# Side-chain replacements in a minibinder for a Roseobacter NIPSNAP protein

The target was a NIPSNAP family containing protein from Roseobacter.

Target sequence: MITCTVRYEIDPAKLDAFERYARFWLYKIPAMGGTHHGYHMPHEGPNDIAYCHFSFPSLAAYEDYRARMWEDAECLAAYAFATETQCIRRYDRSFTRPVLDGKTPAELGLM

Starting binder: QPDEELLEIFREFAEVLKKLMKKLKKKLKRNGGGDGDDEQLRELLKALREVYKEFVKRMKEYAKEDRKDHDRDERRRRREQ

The predicted pose of the binder on its target:
């Protein structure tokens, strides 16, 4: 299992637009074979930094998701929404291996 | 996964798509046509129209599935009474 972490630099005047964008991906990532771990909006600290985390079974599965995303009308609508609202100024992606590897602590015998 | 919150997000996406298509149509009118930027703008506008049509179709299908689930739940409750 591979986890993608996205760090977003957002326009703080457009937090509502970004939250709607985030709610879409909370729905869509599971619909496309991923697992979404959530979005984290700014609260204390920088007023313009958000994070999300989601996983796919492998980097190959993630690459397949990215190809399907660019052919999907719902994903393209979300992209157009982010582009038109300009809610995202910049983002970075990184990939890590999660210790739980898609299991619960109970399934790993840690509870 | 049908709920009112997701449908409201989809409606907002559709409104933004319409706004973007209007902007591109305005640019095409101002430029008059016949240069390379106009051809790229026409291709982008065509692609956005196809995305919009398919997205509206998906919203209608999603709303129809939500209504079917609601009707099934109502019939189940009535039978249990």
């Amino acid at each position: 299992m591979i986890t993608c972490t996205v760090r977003y630099e957002i326009d703080p005047a457009k937090l509502d637009a970004f939250e709607r964008y985030a709610r879409f991906w909370l729905y869509k990532i599971p619909a496309m074979g991923g697992t979404h771990h959530g979005y984290h909006m700014p609260h204390e600290g920088p007023n313009d930094i958000a994070y999300c985390h989601f996983s796919f079974p492998s980097l190959a599965a993630y690459e397949d998701y990215r190809a399907r995303m660019w052919e999907d009308a719902e994903c393209l609508a979300a992209y157009a929404f982010a582009t038109e609202t300009q809610c995202i100024r910049r983002y970075d992606r990184s990939f890590t291996r999660p210790v739980l590897d898609g299991k619960t602590p109970a399934e790993l015998g840690l509870m | 996964q049908p709920d009112e919150e997701l449908l409201e997000i989809f409606r907002e996406f559709a409104e933004v798509l319409k706004k973007l298509m209007k902007k591109l149509k305005k640019k095409l009118k101002r430029n008059g046509g016949g240069d390379g930027d106009d051809e790229q703008l026409r291709e982008l506008l065509k692609a956005l129209r196809e995305v919009y049509k398919e997205f509206v179709k998906r919203m209608k299908e999603y709303a129809k599935e939500d209504r079917k689930d609601h009707d099934r739940d109502e019939r189940r409750r009535r039978r249990e009474q």

All structures and binding effects here are computed predictions, untested at the bench.

## L6K, E12D and F13S

All three replacements fell in the binder's first helix. L6 had rested on target Y27, E12 had paired with target R20 and touched F81, and F13 had nestled among target F24, A77, A78 and F81.

With these engineered in, the target was predicted to find the binder a far looser partner. No reliable bound arrangement emerged, plausibly because two hydrophobic contact residues had turned polar.

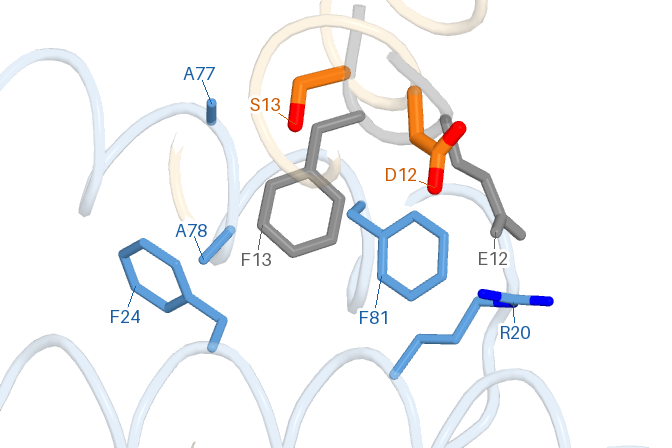
F13S and E12D laid onto the parent's pose near target R20, F24 and F81, with old side chains gray, new ones orange and target residues blue. Throughout, dashed lines are the polar contacts of just the one model drawn; the text goes by what most predictions agree on, which may be fewer bonds.

## E5D, E8S and K19R

Binder E5 had formed a salt bridge with target R23, E8 had no lasting contact, and K19 had grazed target E84.

The trio made for a better predicted binder and became the parent sequence. D5 lost the bridge, S8 made no stable contact and R19 still only brushed E84, so the contacts did not explain the gain.

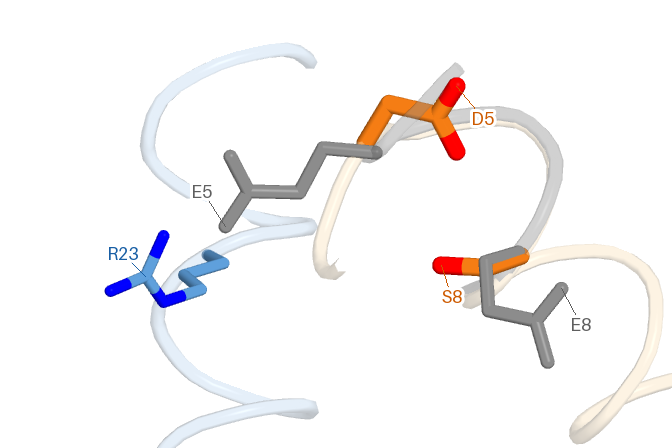
E5D and E8S, with target R23.

## L6Y

Binder L6 had packed against target Y27.

L6Y was strongly unfavorable for modeled binding and was discarded. The candidate had no dependable pose, suggesting that this spot suited a compact aliphatic group better than a larger, hydroxyl-bearing ring.

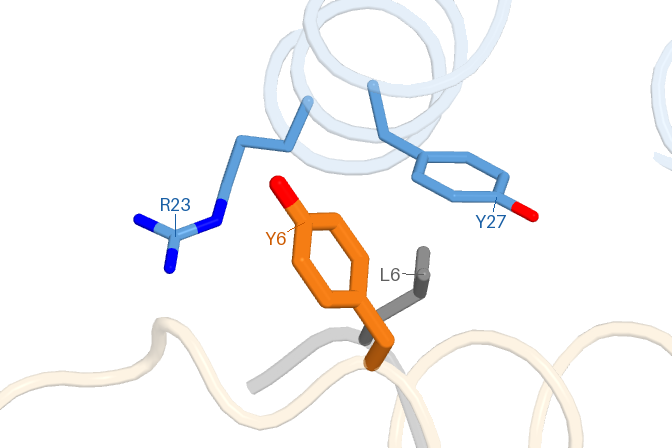
L6Y beside target R23 and Y27.

## E4I, L17I and V51F

Binder E4 had no regular partner, L17 had touched target A77, and V51, in the second helix, had touched target L76.

Relative to the parent sequence, the set was likely very detrimental to binding and was dropped. I4 stayed uninvolved, I17 kept A77, and F51 spread over target A73, L76 and A77. The ring may have been too bulky against these small alanines, or the β-branched isoleucine may have fitted poorly.

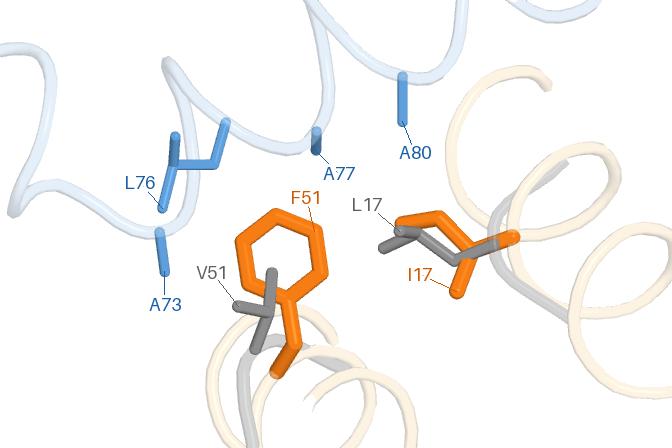
V51F and L17I, facing target A73, L76, A77 and A80.

## K23Q and F55I

Binder K23 had salt-bridged target E84, while F55 had covered target A73, E74 and A77.

Here the pair raised predicted binding and was carried forward. Q23 hydrogen-bonded to E84, and I55 kept E74 and A77. Elsewhere, binder S8 gained a hydrogen bond to target R20, and binder F10 traded target Y27 for E74, though E12 and L17 lost some packing. A smaller residue at 55 may have let the helices reseat, but neither replacement was tested alone.

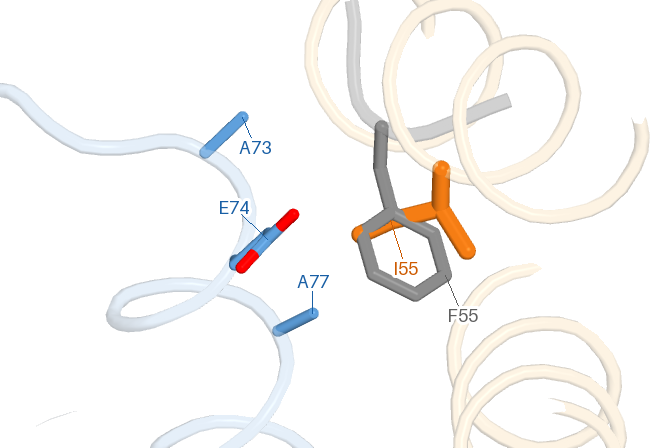
F55I against target A73, E74 and A77.

## D5E

Binder D5 had only skimmed target R20.

With glutamate restored, the target was expected to find the binder an essentially unchanged partner, so D5 stayed. The longer side chain bridged to target R23 again, but exposed ion pairs often add little because water solvates both charges well.

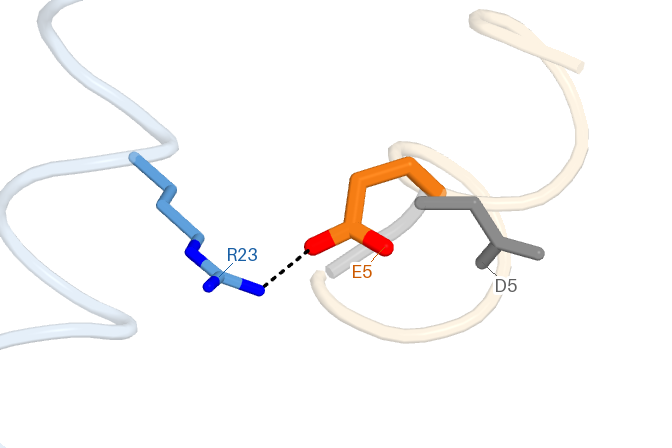
D5E near target R23.

## E4D, F13E and V51G

Binder E4 had remained uninvolved, F13 had occupied the patch of target F24, A77, A78 and F81, and V51 had lain on target L76 and A77.

This combination made for a far worse binder in the model, with no convincing pose, and was rejected. Glutamate would have put a charge on a nonpolar patch, while glycine removed packing and tends to destabilize helices. Either could have been responsible.

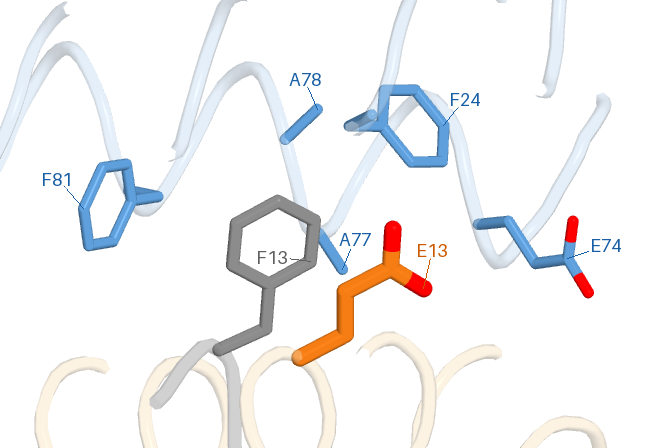
F13E amid target F24, E74, A77, A78 and F81.

## D3E, L20E and I55Q

Binder D3 had no persistent contact, L20 had leaned on target E84, and I55 on target E74 and A77.

The three were highly unfavorable for predicted binding and were not kept. The binder found no well-defined placement. Its new E20 may have repelled target E84, and polar Q55 was probably a poor cover for A77's methyl group.

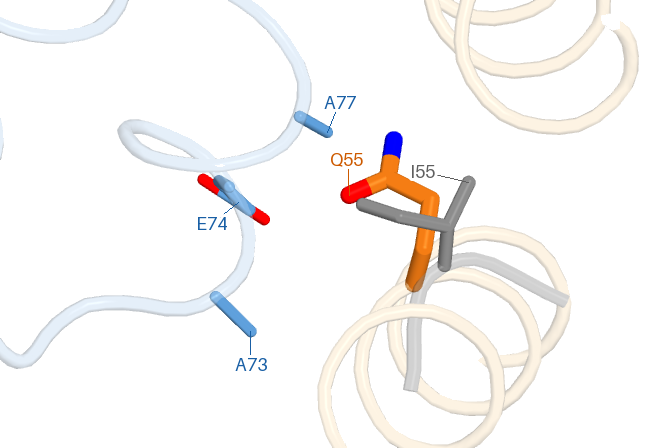
I55Q next to target A73, E74 and A77.

## V16A

Binder V16 had packed against target F81 and E84.

V16A was likely beneficial for binding and gave the new parent sequence. Alanine kept both contacts, while binder I9 reached target R20 and L17 reached target A80. The smaller, helix-favoring residue probably let the first helix settle closer.

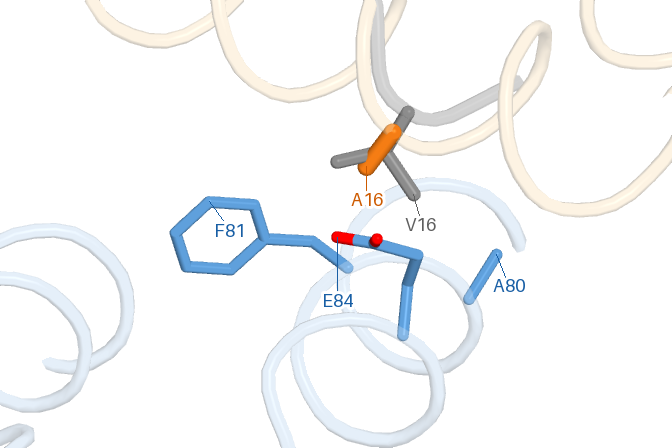
V16A opposite target A80, F81 and E84.

## V51T and R58P

Binder V51 had rested on target L76 and A77, and R58 had both packed and ion-paired with target E74.

Here the replacements lowered computed binding and were set aside. T51 kept valine's contacts, but P58 lost E74. Proline, lacking a backbone NH, may also have distorted the helix, and threonine brought a hydroxyl to a nonpolar surface.

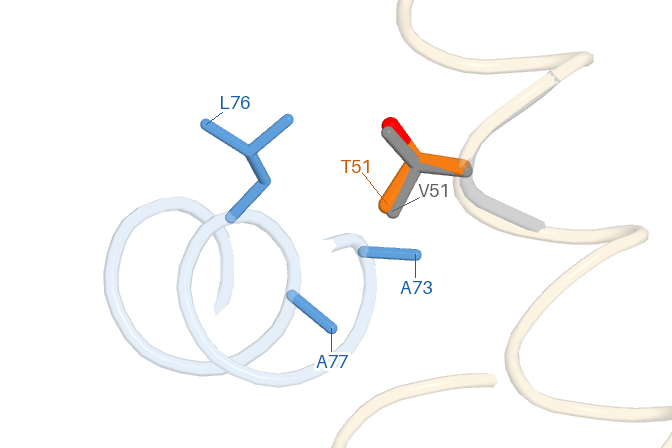
V51T by target A73, L76 and A77.

## F10A and Q23G

Binder F10 had contacted target F24 and E74, while Q23 had by then only a glancing contact with target E84.

With both installed, the target was predicted to find the binder a looser partner, and the parent sequence stood. Neither new residue held on to the target, and binder I9 shifted from target R20 to F24. Lost aromatic packing seemed the likelier cause, although glycine could have weakened the helix.

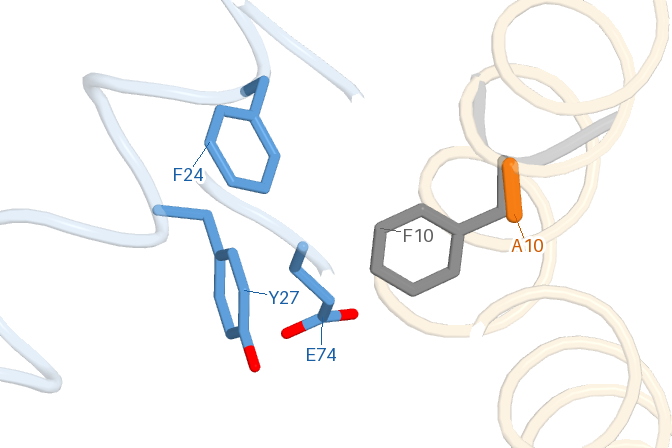
F10A near target F24, Y27 and E74.

## D5E, E12D and I55L

In the parent's model, binder D5 had bridged target R20 and R23, E12 had packed and paired with target R20, and I55 had touched target E74 and A77.

Together these made for a better predicted binder and were adopted. E5 kept both bridges, D12 kept its bridge and touched target F81, and L55 retained only A77. Binder S8 added a backbone hydrogen bond to target R20, and R58 a bridge to target D72. Since D5E alone had been neutral earlier, the shorter D12 or the more helix-friendly L55 may have mattered more.

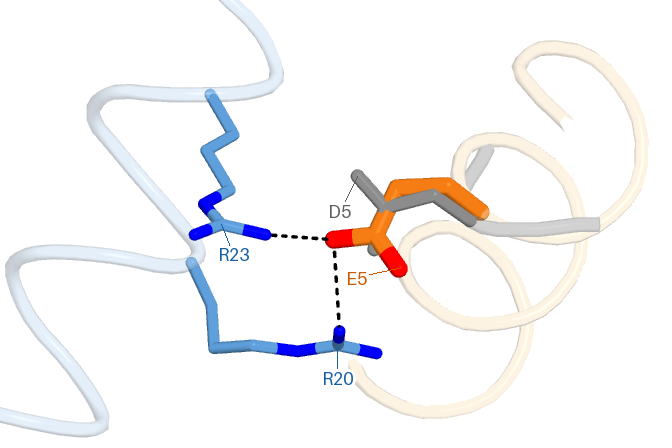
D5E alongside target R20 and R23.

## S8I

Binder S8 had hydrogen-bonded to target R20, including through the backbone.

S8I was about neutral for modeled binding, and serine was retained. Isoleucine hardly reached R20 and binder D12 lost target F81, while I9 gained target F24. The hydrogen bonds were apparently dispensable or offset by the new packing.

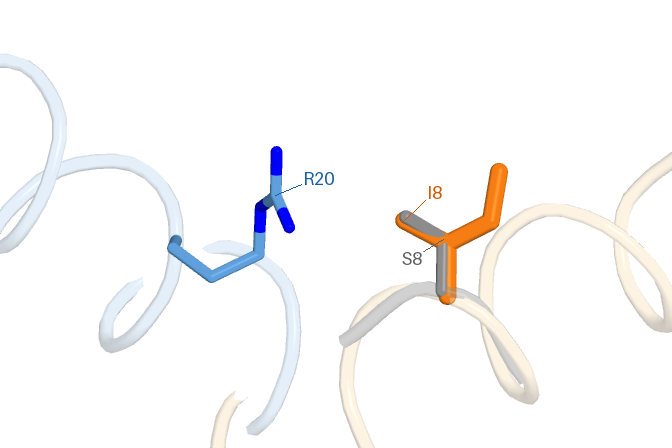
S8I with target R20.

## L17F, V51I and R58A

Binder L17 had packed on target A77 and A80, and V51 on target A73, L76 and A77. R58 had bridged target D72 and E74, despite sitting near the like-charged K28.

The set was likely very detrimental to binding and was abandoned. F17 added target L76, I51 kept only L76, and A58 lost its partners. Crowding between the two enlarged residues, the missing polar contacts, or both could have explained it.

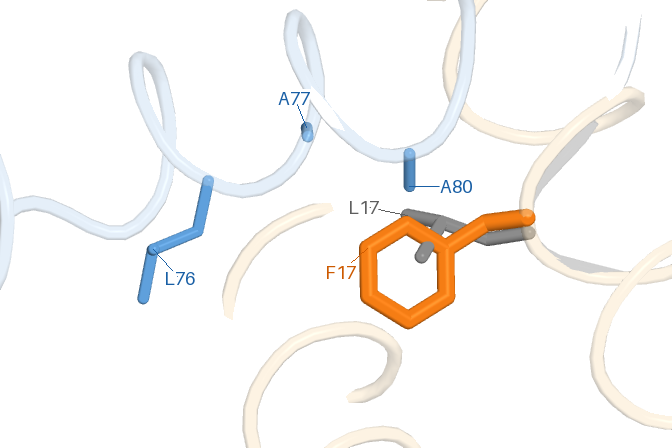
L17F over target L76, A77 and A80.

## E5D, L20I and R58N

Binder E5 had paired with target R20 and R23, L20 had lain on target A80 and E84, and R58 had bridged target D72 and E74.

Here the replacements kept predicted binding roughly steady, leaving the parent sequence in place. D5 disengaged, I20 preserved leucine's contacts, and N58 packed and hydrogen-bonded with E74. A neutral donor may have sufficed there, partly by avoiding repulsion from target K28.

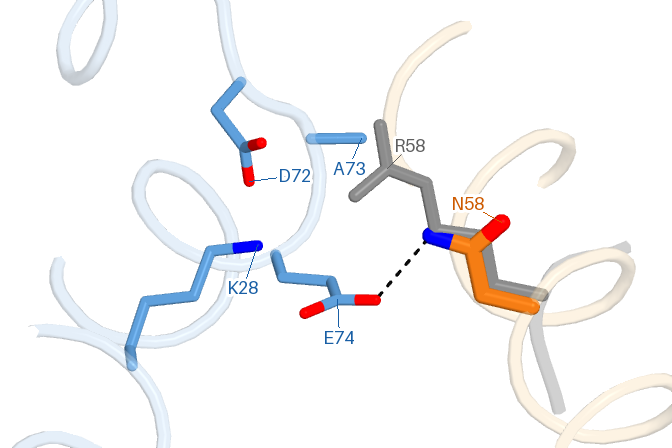
R58N among target K28, D72, A73 and E74.

## L6E, I9A and Y62F

Binder L6 had packed on target Y27 and I9 on target R23. Y62 had hydrogen-bonded to target Y27 and E74, also packing on the latter.

With these built in, the target was predicted to find the binder a much looser partner, and the candidate was dropped. No trustworthy pose remained. The charge at 6, reduced packing at 9 and missing hydroxyl at 62 were all plausible causes.

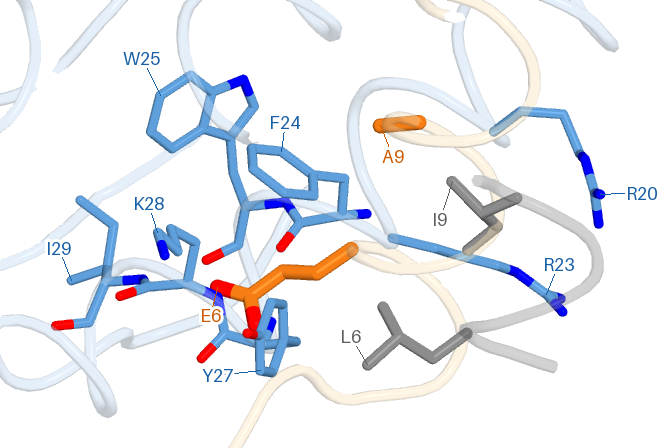
I9A and L6E laid onto the parent's pose near target R20, R23, F24 and Y27.

## The resulting design and the target's preferences

The best design came from the D5E, E12D and I55L candidate. It differed from the start by E8S, E12D, V16A, K19R, K23Q and F55L, and was predicted to bind far better, with a confidently modeled interface.

Final binder: QPDEELLSIFRDFAEALKRLMKQLKKKLKRNGGGDGDDEQLRELLKALREVYKELVKRMKEYAKEDRKDHDRDERRRRREQ

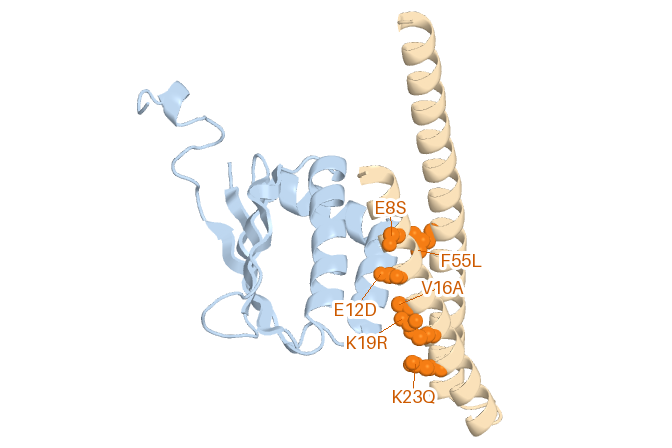
The final complex, with the target pale blue, the binder pale orange and side chains differing from the start as orange spheres.

The predictions favored a hydrophobic center: binder F10 and F13 on target F24, with F13 also covering A77, A78 and F81, and L6 on target Y27. Alanine was preferred to valine at binder position 16. Moderate aliphatic residues at 17, 20, 51 and 55 suited the alanine-rich target helix.

Around that center, the favored design placed binder D12 by target R20, R19 by target E84, and hydrogen-bond donors at 58 and 62 by target E74. Binder positions 5 and 8 were forgiving, and an extra salt bridge did not guarantee a gain.

The models argued against tyrosine at binder position 6. Less certainly, because these came in combinations, they disfavored polar or charged residues at 6, 13, 20 and 55, larger residues at 17 and 51, alanine at 10 or 58, and glycine or proline within the helices.